# Fitting a minibinder to the maize streak virus Rep endonuclease domain

The surface covered by this binder lay on the endonuclease domain of the replication-associated protein (Rep) of maize streak virus genotype D. It ran from a loop carrying proline and histidine, across strands with exposed methionine, leucine and alanine, to an acidic turn. The binder was a helical miniprotein of 93 residues.

Target sequence: LHRTANTFLTYPQCPEHPEIISQRIWDLVGRWNPLYIICAQEAHEDGNMHLHALIQTDKQVRTTDSRFFDIDGFHPNIQSAMSPNKVRDYILKEPLALFERGTF

Starting binder: NELEKLFKKMSVKKLRIRASKLVISVARSGKPISKKDKEELRELLKALKKKIGDPKKMKLILMMLVNYARVYSPNPEELIASIKDIYNEVMSQ

Predicted starting complex, target first:
Amino acid sequence: LHRTANTFLTYPQCPEHPEIISQRIWDLVGRWNPLYIICAQEAHEDGNMHLHALIQTDKQVRTTDSRFFDIDGFHPNIQSAMSPNKVRDYILKEPLALFERGTF
Amino acid sequence: NELEKLFKKMSVKKLRIRASKLVISVARSGKPISKKDKEELRELLKALKKKIGDPKKMKLILMMLVNYARVYSPNPEELIASIKDIYNEVMSQ
């Protein structure tokens, strides 16, 4: 369990609350045993609104479905988080709303 | 108007944060939104409209505030209606 997989998701122009999105992501990755999620809505100077999530799982998420992480028509950018500490610090920087579940 | 002067010099980012904090605070109180808080929300949305301009982005701000009210309030319907009324007033100008 000391080795985990980290996925960084960005949902552009998503006005939904981070708690709701977090619950959806947690359920989607259930078979890979989610351990931690942090999700926040970013306030952007140009008026854009993005929702960022870092989901940490016991096993690496593997899927052939490019739409696997789509939520209510919002298609995210999906990245492996090589530096999960840096990603988490980025998400924590002055969010509009924030939600965490589990232990980082 | 003191709120208008204050908000005119605030960034879009700070205005959005202040609007979200206002809605969250009212939602958690479980009380009806006060006249003072309605005026503050109105002026925040006016300032955001002026700085952002794009009605699609303003609609996303509305949706965000409604969603936050729904998450944080034990009885969100009256607050949501007030947010929508104020938004429609601001956007009709």
């Amino acid at each position: 369990l000391h080795r985990t997989a980290n996925t960084f998701l960005t949902y552009p122009q998503c006005p939904e609350h981070p708690e709701i999105i977090s619950q959806r992501i947690w359920d989607l990755v259930g078979r890979w045993n989610p351990l931690y999620i942090i999700c926040a809505q970013e306030a952007h100077e140009d008026g854009n609104m993005h929702l960022h999530a870092l989901i940490q799982t016991d096993k690496q998420v593997r899927t052939t479905d490019s739409r696997f992480f789509d939520i209510d028509g919002f298609h995210p950018n999906i990245q492996s988080a090589m530096s999960p500490n840096k990603v988490r610090d980025y998400i924590l920087k002055e969010p509009l709303a924030l939600f965490e579940r589990g232990t980082f | 108007n003191e709120l208008e002067k204050l908000f005119k010099k605030m960034s879009v980012k700070k205005l959005r944060i202040r609007a979200s904090k206002l809605v969250i605070s009212v939602a958690r109180s479980g009380k009806p939104i006060s006249k003072k808080d309605k005026e503050e929300l109105r002026e925040l949305l006016k300032a955001l409209k002026k700085k952002i301009g794009d009605p699609k982005k303003m609609k996303l701000i509305l949706m965000m505030l409604v969603n936050y009210a729904r998450v944080y309030s034990p009885n969100p319907e009256e607050l949501i209606a007030s947010i929508k009324d104020i938004y429609n007033e601001v956007m009709s100008q």

Every structure and binding verdict here came from computation, not from experiment.

In the starting model, binder helix 2 lay against target A43, E45, E94 and L96, while helix 4 covered target P15, H17, Q41 and M49. Each round mutated the current lead, meaning the best design up to that point. All mutations were in the binder.

## Helices 2 and 4 across the target face

In round 1, with K13→F, M63→A and Y68→F, predicted binding came out far weaker than for the starting design. Binder K13 had formed a salt bridge with target E94, M63 had rested on target P15, and Y68 had hydrogen-bonded to target Q41. The mutations removed a charge, most of a nonpolar side chain and a hydroxyl. The variant could not be placed reliably, so its new contacts were unknown, and no single mutation could be blamed.

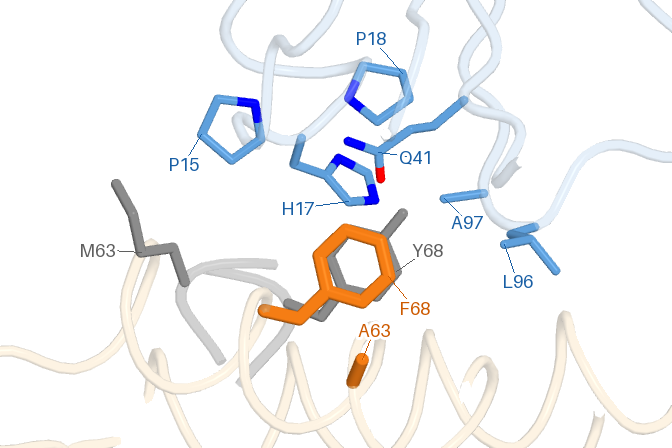
Y68→F and M63→A near target P15, H17, Q41 and L96, with old side chains gray, new ones orange and target residues blue. These views use one predicted model apiece and draw its polar contacts as dashes; the description keeps to bonds found in a majority of the models.

With V12→H, I17→H and Y68→L in place for round 2, modelled binding was far weaker than for the current lead. Binder V12 had touched target E45, I17 had lain against target E94 and L96, and Y68 had reached from target H17 to A97. No dependable complex emerged. Polar histidines may have suited those nonpolar positions poorly, but their effect could not be separated from that of the leucine.

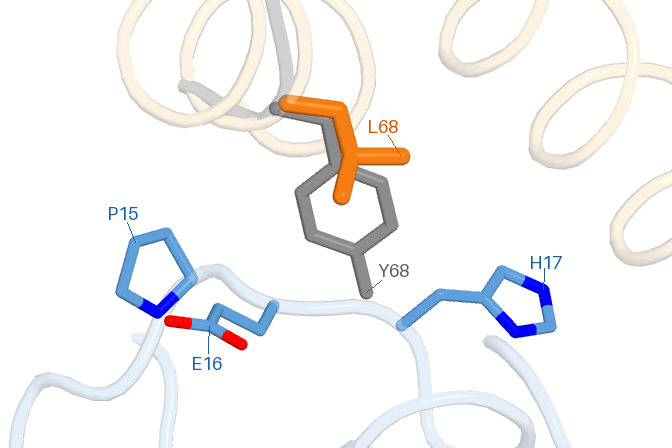
Y68→L, shown with target P15, E16 and H17.

Carrying K13→W, K57→N and Y72→H, the round 3 binder was predicted to bind far worse than the current lead. Besides the K13 salt bridge, the old side chains had supplied hydrogen bonds from K57 to the backbone of target D46 and from Y72 to target H17. Removing lysines beside an acidic surface plausibly hurt, though the new arrangement was too uncertain to interpret. The starting design remained the lead.

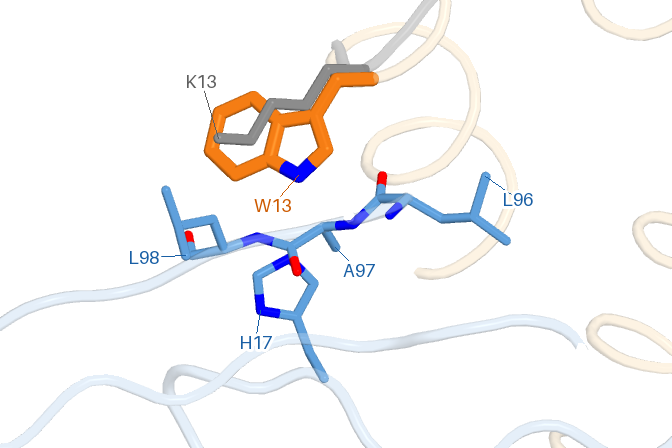
K13→W, shown with target H17, L96, A97 and L98.

When it came to Y68→I and Y72→E in round 4, predicted binding got slightly better. Binder Y68 had contacted target H17, Q41, L96 and A97, whereas isoleucine only grazed H17. Binder E72 kept a hydrogen bond to that histidine without the tyrosine's packing. Meanwhile, binder S20 and M64 picked up target L96, and V71 reached target E19. Removing the bulky rings may have let the helices settle differently, offsetting the lost contacts. Both mutations were carried forward.

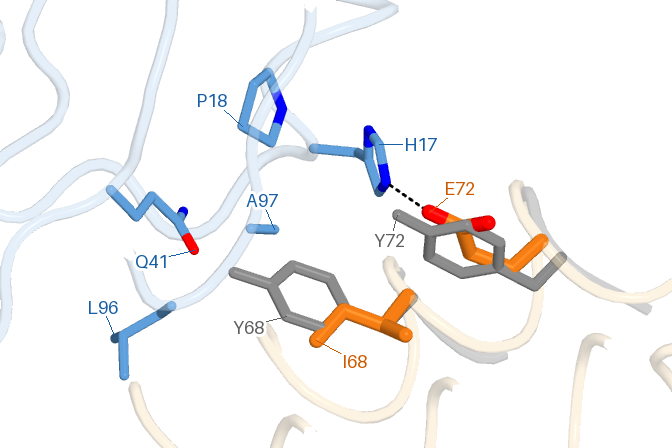
Y68→I and Y72→E beside target H17, Q41, L96 and A97.

## The central strands and the acidic turn

For round 5, the model estimated that V12→L, S20→A and L60→M left binding about unchanged. Binder L12 touched target G47, giving up valine's packing and backbone hydrogen bond with target E45. A20 met target L96 as serine had, and M60 kept target P15 while exchanging Q13 for F74. These looked like even trades, and none was kept.

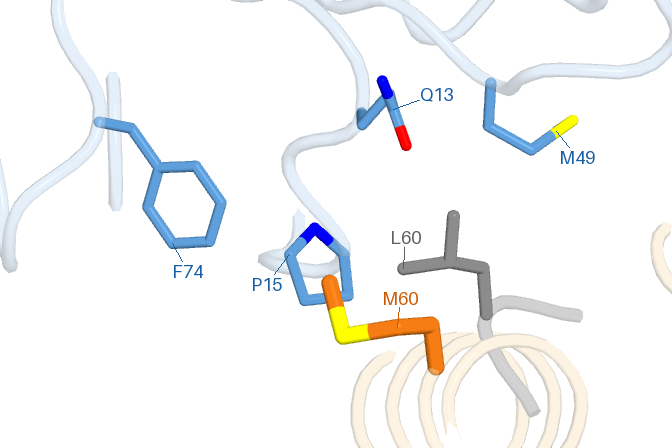
L60→M among target Q13, P15, M49 and F74.

In round 6, the computed affinity of the K13→N, M64→H and I68→L variant sank below that of the current lead. Binder N13 hydrogen-bonded to the backbone of target A43 and H44, but positions 12 and 13 lost their hold on target E45. H64 gained target P15 and a hydrogen bond to Q41 while losing methionine's contact with L96. L68, like the isoleucine, made only glancing contact. The new hydrogen bonds may not have repaid the cost of taking polar groups out of water, and the variant was dropped.

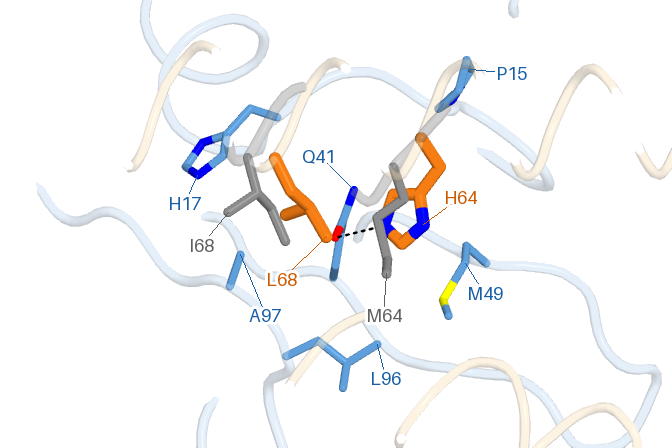
M64→H and I68→L with target P15, H17, Q41, M49 and L96.

With V12→P, D37→E and I52→L in round 7, predicted binding came out slightly stronger. The mutated residues did little to explain it: P12 only brushed target E45, L52 sat more loosely by target G47 than isoleucine had, and position 37 had no lasting contact either way. Nearby, binder S11 gained a hydrogen bond to target E45, and K13 traded its backbone bond to that residue for packing. Proline often suits the first turn of a helix and may have steadied this one. All three mutations joined the lead.

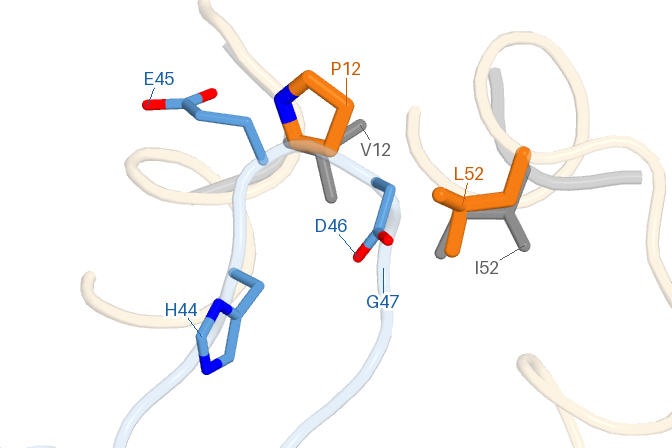
V12→P and I52→L beside target H44, E45, D46 and G47.

With R16→F and K57→T in place for round 8, expected binding was far weaker than for the current lead. Binder R16 had leaned on target A43, and K57 had reached the backbone of target D46. A rigid ring might have fitted badly where a flexible chain had lain, and threonine is short and a poor helix former. With no trustworthy model of the complex, both ideas remained guesses.

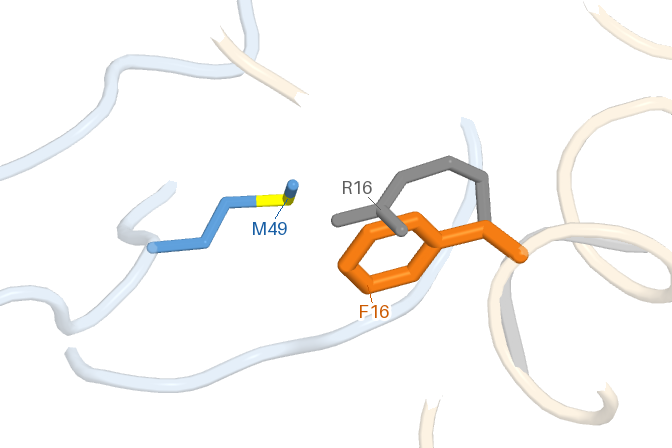
R16→F, shown with target M49.

Carrying S11→H, I17→S and S20→M, the round 9 binder was modelled as binding far worse, and it found no convincing position on the target. Binder S11 had hydrogen-bonded to target E45, while I17 and S20 had both touched target L96. Shrinking one neighbor of that leucine while enlarging the other may have spoiled the fit, though the change at 11 could also have contributed.

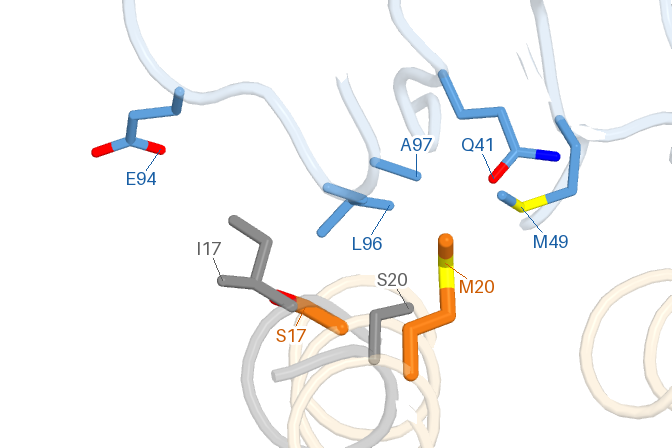
S20→M and I17→S with target Q41, M49, E94 and L96.

As for R16→M, D54→S and E77→K in round 10, predicted binding got far better. Where arginine had rested only on target A43, binder M16 nestled against target A43, G47, M49 and L96. Binder S20 also gained a hydrogen bond to the backbone of target L96, and M64 exchanged target Q41 for P15. Methionine is flexible and uncharged, which likely suited this nonpolar patch. Positions 54 and 77 made no consistent contact before or after, so M16 was the most visible explanation, although it was never tested alone. All three were carried forward.

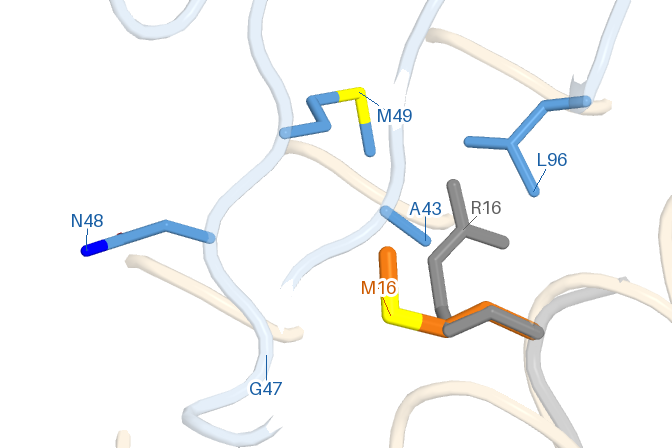
R16→M among target A43, G47, N48, M49 and L96.

## The target's proline and histidine loop

In round 11, the model estimated that R70→K, K84→I and S92→N made no real difference to binding. Binder R70 had formed a salt bridge with target E16 that lysine did not maintain, while positions 84 and 92 stayed out of steady contact. That bridge apparently mattered little, as is common for charge pairs exposed to water. The lead was unchanged.

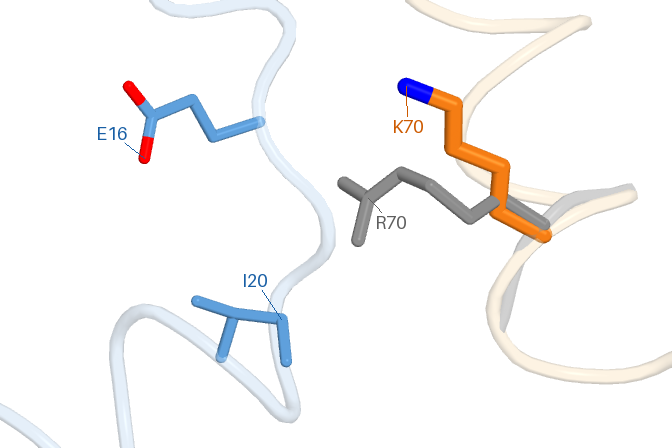
R70→K near target E16 and I20.

The predicted affinity of round 12's N67→V and V71→H variant fell far below that of the current lead. Binder V67 touched target E16 and H17 but could not reproduce asparagine's hydrogen bond to the P15 backbone. H71 hydrogen-bonded to target H17 and E19, yet lost valine's contact with I20. Farther off, binder S20 lost its bond to target L96, and K13 its bridge to target E94. The pair may have shifted how the whole binder sat, outweighing the new bonds.

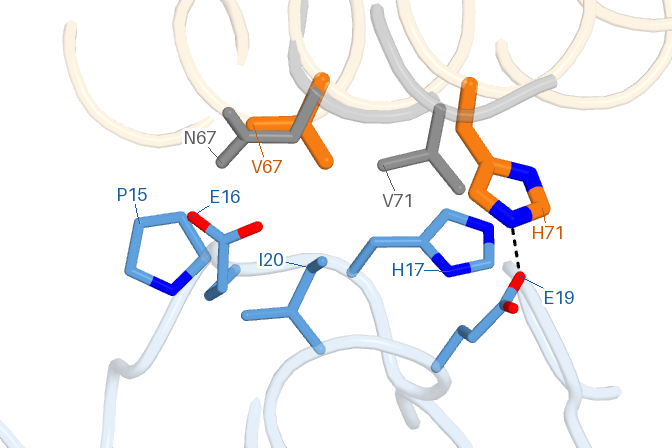
V71→H and N67→V along target P15, E16, H17, E19 and I20.

## Around target M49 and the neighboring turn

With S11→R, M16→V and M64→V in round 13, computed binding came out about equal to the current lead's. Binder R11 replaced serine's hydrogen bond to target E45 with a salt bridge. V16 kept target A43 and L96 but no longer reached G47 or M49, and V64 held target P15 and M49 while swapping L96 for Q41. Smaller nonpolar residues seemed tolerable, though the new bridge could have masked a loss. The mutations were not adopted.

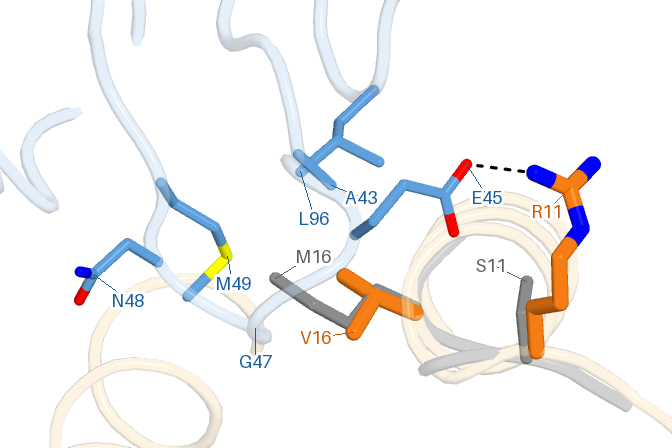
M16→V and S11→R with target A43, E45, G47, M49 and L96.

Carrying K36→S, K57→L and L60→M, the round 14 binder was predicted to bind much like the current lead and did not replace it. Binder L57 lost lysine's hydrogen bond to target D46 but lay against target G47 and N48. M60 added target M49 to its contacts with Q13 and P15, and position 36 never engaged the target steadily. Extra packing may have balanced the missing bond.

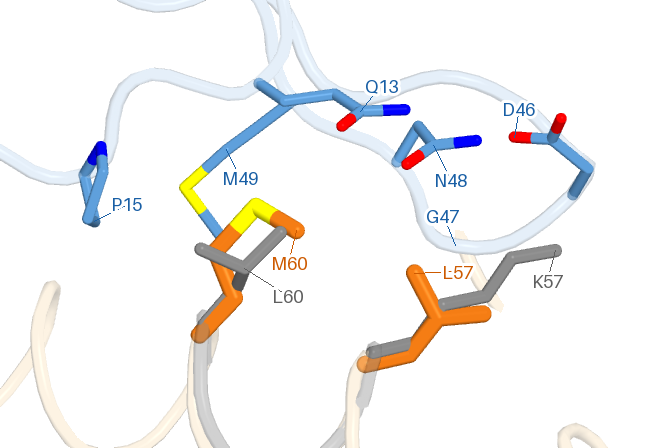
L60→M and K57→L near target Q13, P15, D46, G47, N48 and M49.

## The whole interface

The best design was the one from round 10, predicted to bind far better than the start. It carried V12→P, R16→M, D37→E, I52→L, D54→S, Y68→I, Y72→E and E77→K.

Final binder: NELEKLFKKMSPKKLMIRASKLVISVARSGKPISKKEKEELRELLKALKKKLGSPKKMKLILMMLVNIARVESPNPKELIASIKDIYNEVMSQ

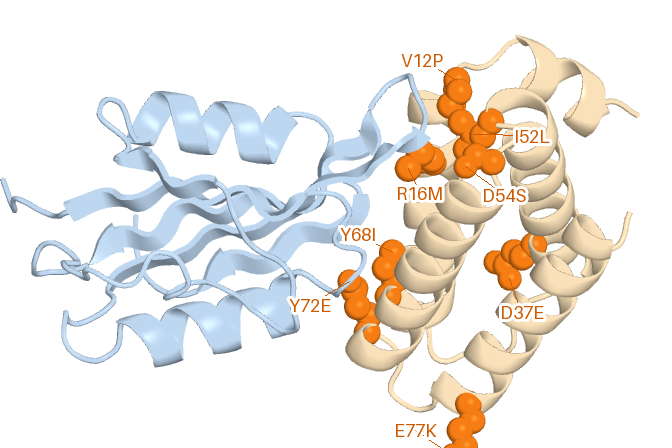
The final complex, with the target pale blue, the binder pale orange and side chains that differ from the start as orange spheres.

The predictions favored a nonpolar center over target A43, M49 and L96, supplied by binder M16, I17 and M64, with a small residue at 20. Valines at 16 and 64 were tolerated alongside R11. At the target's P15 loop, they favored binder N67 for its hydrogen bond to the backbone, leucine or methionine at 60, and compact V71 against target H17 and I20. Binder E72 could bond to target H17, and the tyrosines at 68 and 72 were dispensable when replaced together by isoleucine and glutamate. Near the acidic turn, the preferred designs kept binder K13 and a hydrogen-bond donor at 11.

The changes to avoid, by these predictions, were aromatic rings at binder 13 or 16, polar residues at 17 or 64, short polar residues at 57, and the V67 and H71 pairing. Each was tested only alongside other mutations, so these warnings applied most firmly to the combinations tried.